# Antibody Fv variants against a bacteriophage protein

The target was a bacteriophage protein from Pseudomonadota.

Target sequence (residues cited without a prefix): MKNVMVFFNRQQVVVVRVEDGTTTILREYPNGEETHLKIRYAGVHSLTGDHIEFCVAADREITSNEIVEAANKLLK

Starting Fv (heavy chain H: and light chain L:, each numbered sequentially): VH: EVQLVQSGAEVKKPGSSVKVSCKASGYTLNDYWMHWVRQAPGQGLEWIGEILPYASHTNYNQKFKDRATLTVDKSTSTAYMELSSLRSEDTAVYYCARTLDGSSYYHALAIWGQGTLVTVSS VL: DIQMTQSPSSVSASVGDRVTITCKASQGIINNLAWYQQKPGKSPKLLIYAAHYRPSGVPSRFSDSGSGTDFTLTISSLQPEDFATYFCQQESFFTSTFGGGTKVEIK

Computed backbone of the complex, before any changes:
């Protein structure tokens, strides 16, 4: 099982648990349009400079800062 | 042995379409993202798009979204890239490439086809 | 779209030299940056991805570093087989962008 931070439709970021090997997360916009969000590792640097990785799925471009902010809020 | 073997060179007229094939062997096509990348003569690499064969899910470079179509034929383990409304600036070598490992979520391009030269001339 | 500015466009170097190639992103990106080597008439070859993945057979003289907008590839001691063109690639959540390339030539 892996925890995935999901950035979708400019909504509050949520964490979804998926089985290992899951490739996409299905989401539906309010108008009924469906999309498959690609799951990937996203690497960032910690305050100490260490490389750390999170599982992320998004419907837009996400910066390192956005990922760190979401992780601090949701994963503590 | 993992291989991607592409179709042969093509000469096309402006306004026409081309469909390049990429036959996969030595692995299960469904499990890996397939990318398409082109390189104009003397130029750098340009990403066209990607497809996940098992779901036929695609993402395109916005530049190509209206003209490029990526498909797969699972029964023949072959991916296809079709580019329509060809112009002279579409003259390039077109590559298919497979990701390192889709299940580990690392998407760097580890396996490349040999390339297909598409020449667009009047 | 994220633009990747790669520099230098070419470098002349001797065997044994240290060579540094940089890629700069137009905005802050995640650390998922790949480096490729391409020799004339050949397909690109993956060298390094995300600072910790190295395909089997890639020599330890190739290293990468960087975060945010500034990324580097370093060849610590250039060998005859390293004369080639090098590209960086960022992979975003929807798209991917290559740098313009750096040709490493014999001095």
């Amino acid at each position: 099982m892996k925890n995935v931070m999901v950035f979708f439709n400019r909504q509050q970021v949520v964490v979804v648990r998926v089985e290992d090997g899951t490739t996409t997360i299905l989401r539906e916009y309010p108008n009924g349009e469906e999309t498959h969000l690609k799951i990937r590792y996203a690497g960032v640097h910690s305050l100490t400079g260490d490389h750390i990785e999170f599982c992320v799925a998004a419907d837009r471009e996400i910066t390192s800062n956005e990922i760190v902010e979401a992780a601090n809020k949701l994963l503590k | 042995e993992v291989q991607l073997v592409q179709s042969g060179a093509e000469v096309k007229k402006p306004g026409s379409s081309v469909k390049v094939s990429c036959k996969a062997s030595g692995y299960t096509l469904n499990d890996y993202w397939m990318h398409w990348v082109r390189q104009a003569p003397g130029q750098g690499l340009e990403w066209i798009g990607e497809i996940l064969p098992y779901a036929s899910h695609t993402n395109y470079n916005q530049k190509f979204k209206d003209r490029a179509t990526l498909t797969v034929d699972k029964s023949t383990s072959t991916a296809y890239m079709e580019l329509s409304s060809l112009r002279s600036e579409d003259t390039a070598v077109y590559y298919c490439a497979r990701t390192l490992d889709g299940s580990s979520y690392y998407h760097a391009l580890a396996i490349w086809g040999q390339g297909t030269l598409v020449t667009v001339s009047s | 779209d994220i633009q990747m500015t790669q520099s230098p466009s070419s470098v002349s170097a001797s065997v044994g030299d240290r060579v540094t190639i940089t890629c700069k992103a137009s905005q802050g990106i995640i650390n998922n940056l790949a480096w490729y080597q391409q020799k004339p008439g050949k397909s690109p070859k993956l060298l390094i991805y995300a600072a910790h993945y190295r395909p089997s057979g890639v020599p330890s003289r190739f290293s990468d570093s960087g975060s945010g907008t500034d990324f580097t590839l370093t060849i610590s001691s250039l060998q005859p087989e390293d004369f080639a063109t090098y590209f960086c690639q960022q992979e975003s959540f929807f798209t991917s962008t290559f740098g313009g390339g750096t040709k490493v030539e014999i001095k």

All structures and binding effects here are computed predictions, not measurements.

## Round 1. L:N32H

The predicted binding change for L:N32H was a decrease, and the starting Fv remained the baseline. In CDR-L1, the asparagine had rested against target R40 and hydrogen-bonded to the backbone of Y41 and G43. The variant could not be placed reliably; a bulkier ring may fit poorly so close to the target backbone.

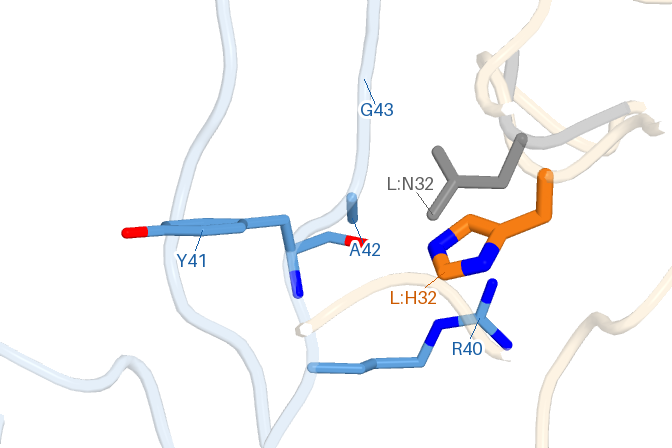
L:N32H overlaid on the baseline pose near R40, Y41 and G43, with the old side chain gray, the new one orange and target residues blue. Throughout, dashed lines are the polar contacts of just the one model drawn; the text follows the consensus of the predictions, so the two can differ.

## Round 2. H:W33L, L:I30P and L:S92T

The computed reading of H:W33L, L:I30P and L:S92T together was a probable loss in affinity. H:W33 had lain against target K38 and L:I30 against A42, while L:S92 had hydrogen-bonded to R40 and E61. No dependable complex emerged, and no single mutation could be blamed.

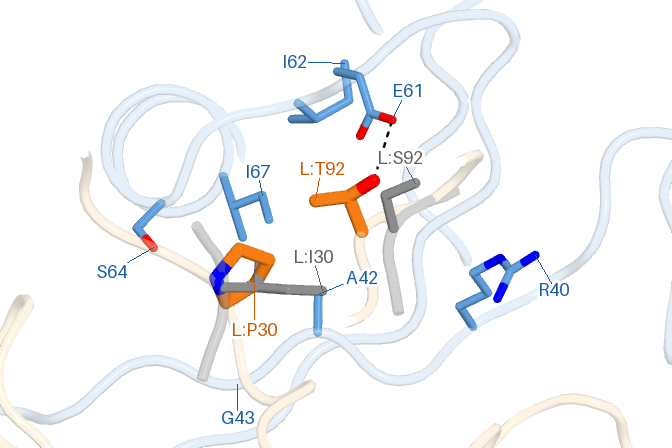
L:I30P and L:S92T near target R40, A42 and E61.

## Round 3. H:L52Y

Modeling suggested that, upon H:L52Y, the binder retained its affinity. The CDR-H2 leucine had only grazed target T23 and T24, whereas tyrosine settled against T23. Elsewhere, the L:E91 salt bridge to K38 and the L:F93 packing against E61 disappeared, perhaps offsetting this. Leucine was kept.

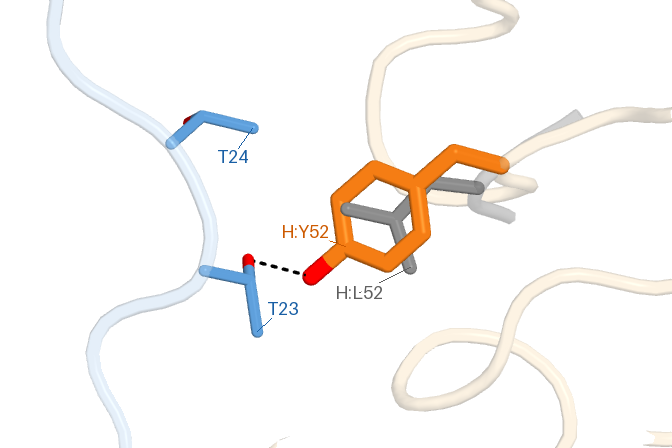
H:L52Y beside target T23 and T24.

## Round 4. H:Y105F

For H:Y105F, predicted binding stayed near the baseline. Removing this CDR-H3 hydroxyl cost the contacts with target K2 and T22, including a hydrogen bond. The ring still lay against I39, R40, Y41 and C55, and backbone pairing with Y41 survived. The hydroxyl seemed dispensable, although tyrosine was kept.

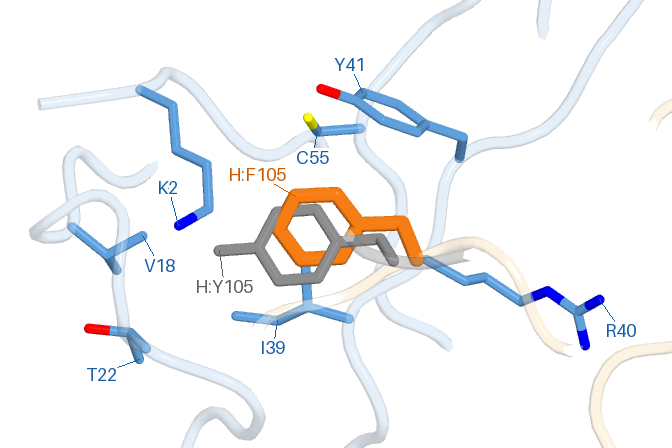
H:Y105F among target T22, I39, R40, Y41 and C55.

## Round 5. L:N31K and L:N32D

For L:N31K with L:N32D, the computed change in binding was a decrease. L:N31 had paired with the target backbone at G43 and hydrogen-bonded to H45 and H51, beside the backbone bonds of L:N32. The variant's placement was uncertain. Neutral amides may suit this strand better than charges, but the mutations were not separated.

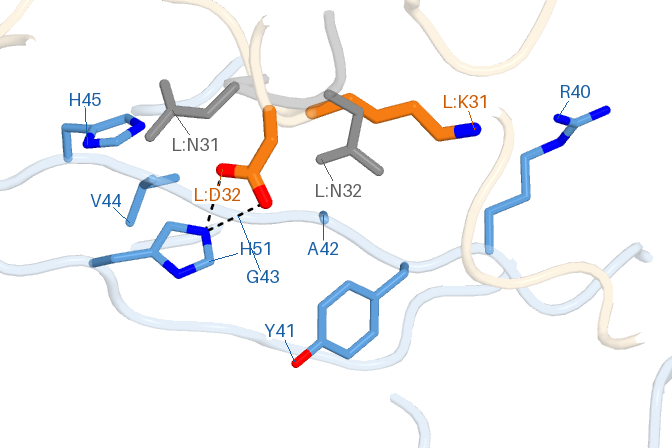
L:N31K and L:N32D near target Y41, G43, H45 and H51.

## Round 6. H:Y105R

H:Y105R was read as making probably no real difference to predicted affinity, and was not adopted. Arginine kept only Y41 among the tyrosine's partners but formed a salt bridge with target E53. That pairing may have compensated for the lost packing and for the loss of the L:E91 salt bridge to K38.

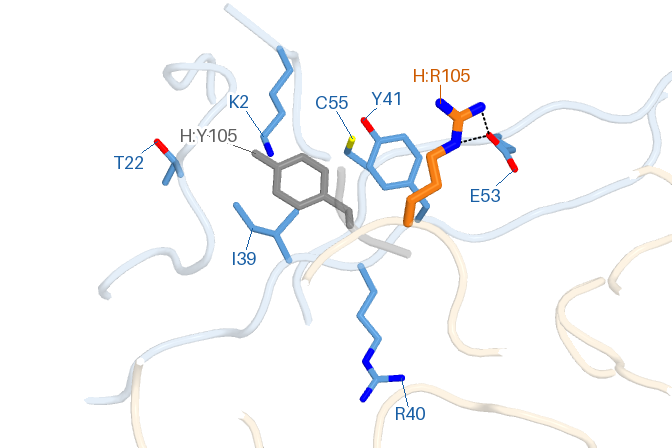
H:Y105R with target R40, Y41, E53 and C55.

## Round 7. H:D31N

Modeling suggested that, upon H:D31N, the binder gained affinity, and this variant became the baseline. The CDR-H1 aspartate had made no lasting target contact, while asparagine rested against T23. A neutral amide is plausibly easier to bury beside threonine than a carboxylate. The gain came although H:H107 lost its hydrogen bond to K38.

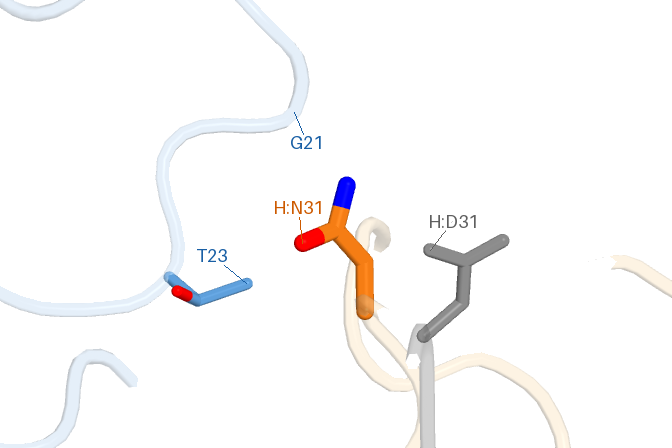
H:D31N beside target G21 and T23.

## Round 8. H:Y105G and L:F94L

With H:Y105G and L:F94L, expected binding was essentially unchanged from the baseline, and neither was carried forward. Glycine gave up the tyrosine's side-chain contacts but preserved backbone pairing with target Y41. In CDR-L3, leucine touched D59 and R60 as phenylalanine had. The contacts did not explain why losing so much packing was tolerated.

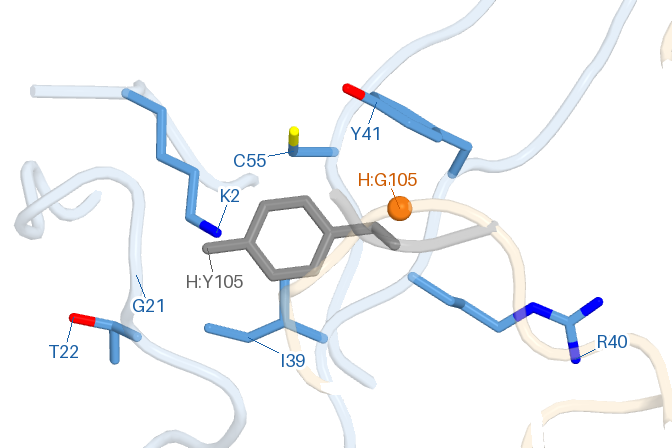
H:Y105G near target T22, I39, Y41 and C55.

## Round 9. L:S92G

The predicted binding change for L:S92G was an increase, and the mutation joined the baseline. This CDR-L3 position kept its backbone hydrogen bond to target R40 but lost its bond to E61. E61 instead met L:I2 and hydrogen-bonded to L:Q90, suggesting that removing the side chain let the target loop settle against the light chain.

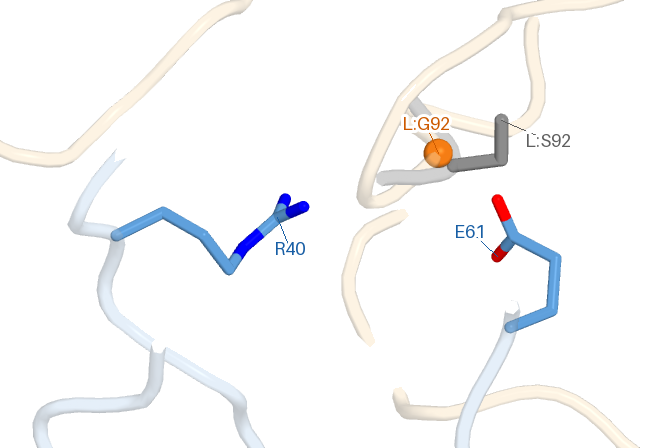
L:S92G with target R40 and E61.

## Round 10. L:G92R and L:T95A

The computed reading of L:G92R with L:T95A was a large loss in affinity. The glycine backbone had bonded to target R40, while L:T95 had scarcely reached E61. No trustworthy pose was obtained. Arginine might crowd the site and repel R40, although a contribution from L:T95A could not be excluded.

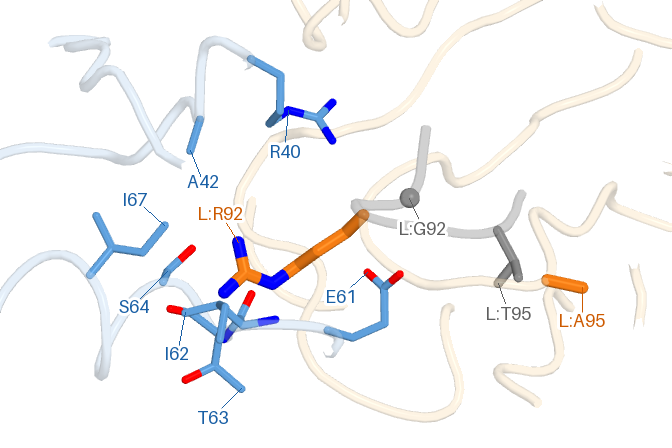
L:G92R and L:T95A overlaid on the baseline pose near target R40, E61 and I62.

## Round 11. H:H57I

Upon H:H57I, modeling indicated that the binder gained affinity, giving a new baseline. In CDR-H2, isoleucine stayed against target H36 without histidine's hydrogen bond to its backbone. H:H107 gained contact with R40 and L:I30 with T63, while L:N32 lost its bonds to Y41 and G43. This mixed exchange offered no clear explanation.

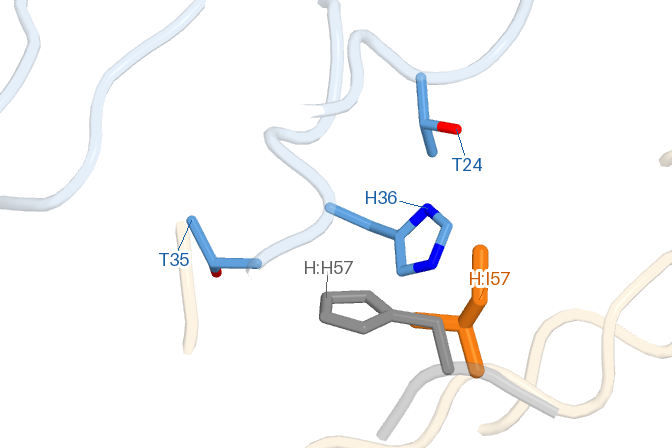
H:H57I beside target T24, T35 and H36.

## Round 12. H:H107Q, L:I30V and L:N32E

With H:H107Q, L:I30V and L:N32E, predicted binding deteriorated relative to the baseline. Glutamine hydrogen-bonded to target K38 in place of the I39 backbone, valine exchanged T63 for S64 and I67, and glutamate touched Y41 as well as R40. The L:Q90 bond to E61 and the L:E91 salt bridge to R40 disappeared, possibly outweighing the new contacts.

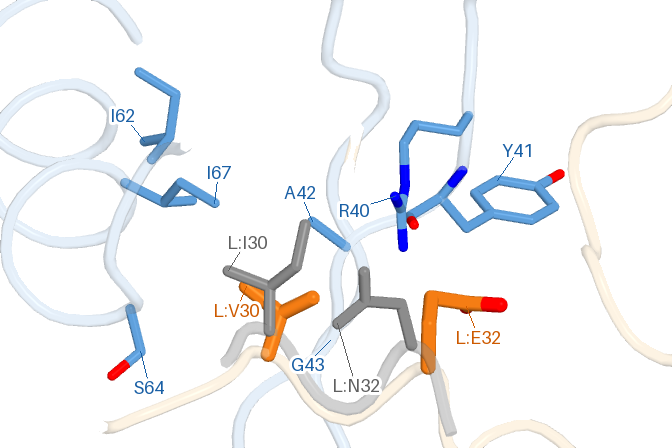
L:I30V and L:N32E near target R40, Y41, S64 and I67.

## Round 13. H:Y105M

The modeled binding change for H:Y105M was a large decrease. Methionine lost target K2 and T22 but kept the same partners as phenylalanine in round 4. Since even glycine had been tolerated alongside L:F94L, the contacts did not account for the drop. The altered baseline may have made this position more sensitive.

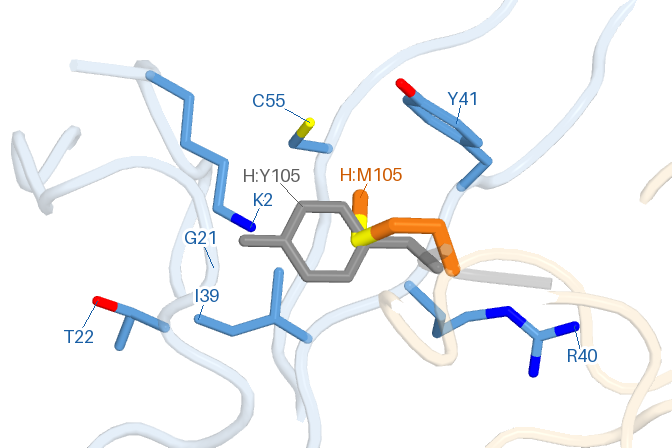
H:Y105M among target K2, T22, Y41 and C55.

## Round 14. H:Y105N

For H:Y105N, the prediction read as a probable loss in affinity. Asparagine held only target Y41, and the L:E91 salt bridge moved from R40 to K38. It kept less packing than methionine yet cost less, so packing alone could not order these variants.

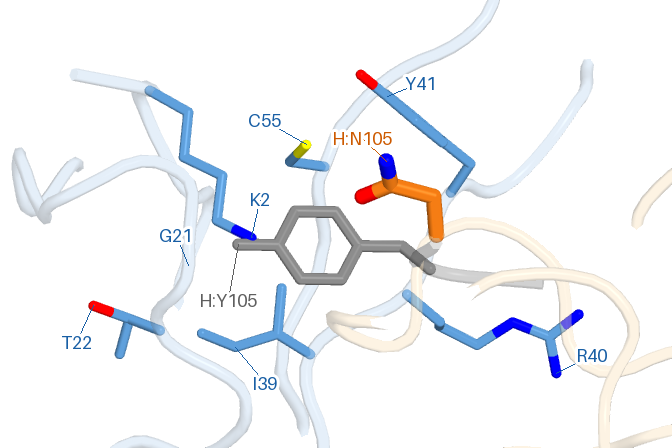
H:Y105N near target I39, R40 and Y41.

## Round 15. L:E91D and L:F93Y

Modeling suggested that, upon L:E91D and L:F93Y, the binder lost much affinity. In CDR-L3, aspartate preserved the salt bridge to target R40. Tyrosine hydrogen-bonded to the V56 backbone but gave up phenylalanine's packing against E61 and I62. A hydroxyl may sit poorly in this partly nonpolar site, though neither mutation was tested alone.

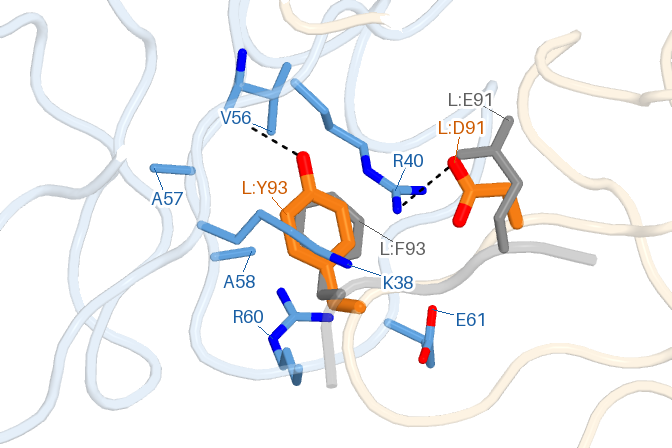
L:E91D and L:F93Y with target R40, V56, A58 and E61.

## Round 16. H:Y106K

For H:Y106K, expected binding fell far below the baseline. The CDR-H3 tyrosine had lain against target Y41 and E53 and hydrogen-bonded to the latter. Lysine kept only Y41, forming no salt bridge, and L:Y53 also lost its bond to E53. The rigid ring probably positioned a donor better than a flexible chain could.

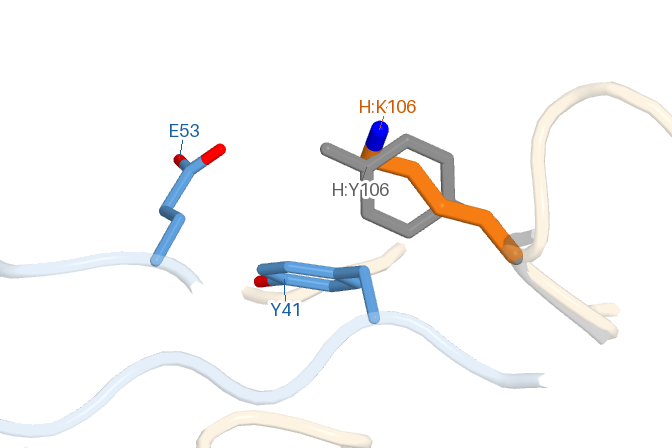
H:Y106K beside target Y41 and E53.

## Round 17. L:Y53R and L:F94L

The predicted binding change for L:Y53R with L:F94L was an increase, and both entered the baseline. In CDR-L2, arginine replaced a hydrogen bond to target E53 with a salt bridge. Leucine stayed against D59 and added a backbone hydrogen bond to E61, while L:N32 regained its bonds to Y41 and G43. Charge pairing plausibly helped, but its share was not isolated.

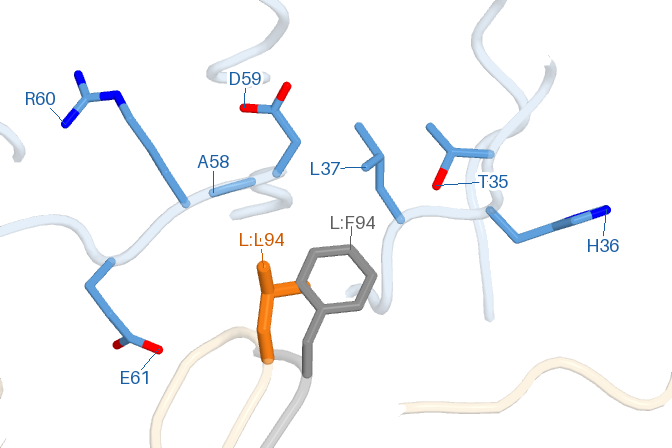
L:F94L near target D59, R60 and E61.

## Round 18. H:I57H, H:G102P and L:I30L

The computed reading of H:I57H, H:G102P and L:I30L was a probable gain in affinity, and all three were kept. Histidine added hydrogen bonds to target T35 and the H36 backbone. Proline rested against T23, which glycine had only brushed, and may have stiffened CDR-H3. Leucine exchanged R40 and A42 for I62 and the helical S64 and I67.

H:L52 and H:A55 also reached H36, and H:Y54 bonded to T24, while H:N31 left T23 and L:N31 left V44 and H45. Since isoleucine had outranked histidine in round 11, only the combination could be credited.

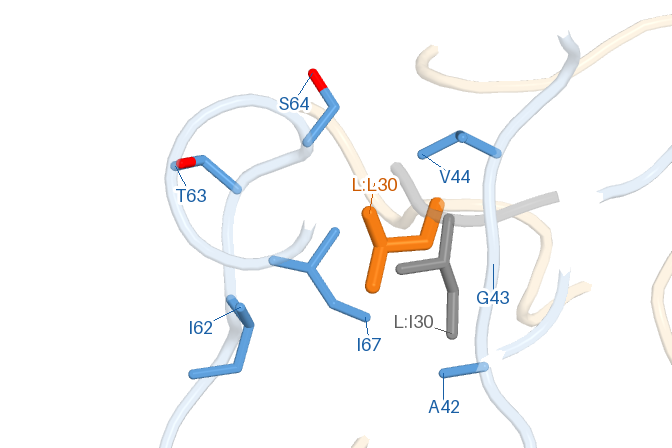
L:I30L with target A42, I62, S64 and I67.

## The final design and the target's preferences

The round 18 variant was the best overall, with predicted binding far better than at the start. It carried H:D31N, H:G102P, L:I30L, L:Y53R, L:S92G and L:F94L.

Final Fv: VH: EVQLVQSGAEVKKPGSSVKVSCKASGYTLNNYWMHWVRQAPGQGLEWIGEILPYASHTNYNQKFKDRATLTVDKSTSTAYMELSSLRSEDTAVYYCARTLDPSSYYHALAIWGQGTLVTVSS VL: DIQMTQSPSSVSASVGDRVTITCKASQGILNNLAWYQQKPGKSPKLLIYAAHRRPSGVPSRFSDSGSGTDFTLTISSLQPEDFATYFCQQEGFLTSTFGGGTKVEIK

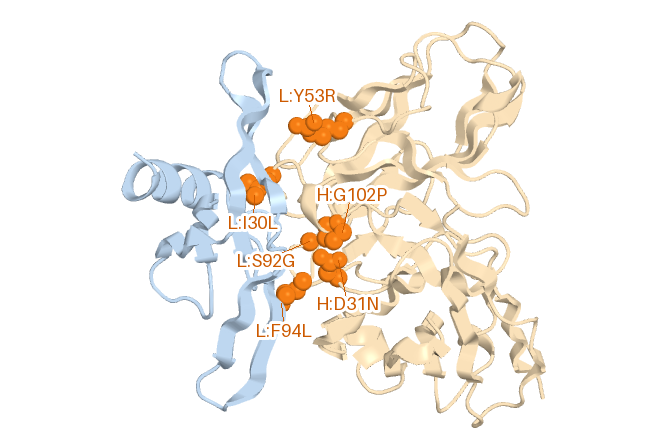
The final complex, with the target pale blue, the binder pale orange and side chains that differ from the start as orange spheres.

The modeled interface centered on target K38 to G43. H:W33 and H:E50 met K38 with a ring and a negative charge, H:Y105 and L:N31 paired with the target backbone, and L:F93 lay among R40, V56, A58 and I62.

The predictions favored tyrosine at H:106 facing E53, glycine at L:92 and neutral amides at H:31 and L:32. Within combinations, they favored arginine at L:53, proline at H:102 and leucines at L:30 and L:94, along with keeping L:N31, L:E91 and L:F93. The choice at H:57 appeared to depend on context, and tyrosine remained safest at H:105.

They disfavored lysine at H:106, methionine or asparagine at H:105 and histidine at L:32, as well as combinations that put an acid at L:32, arginine at L:92 or tyrosine at L:93.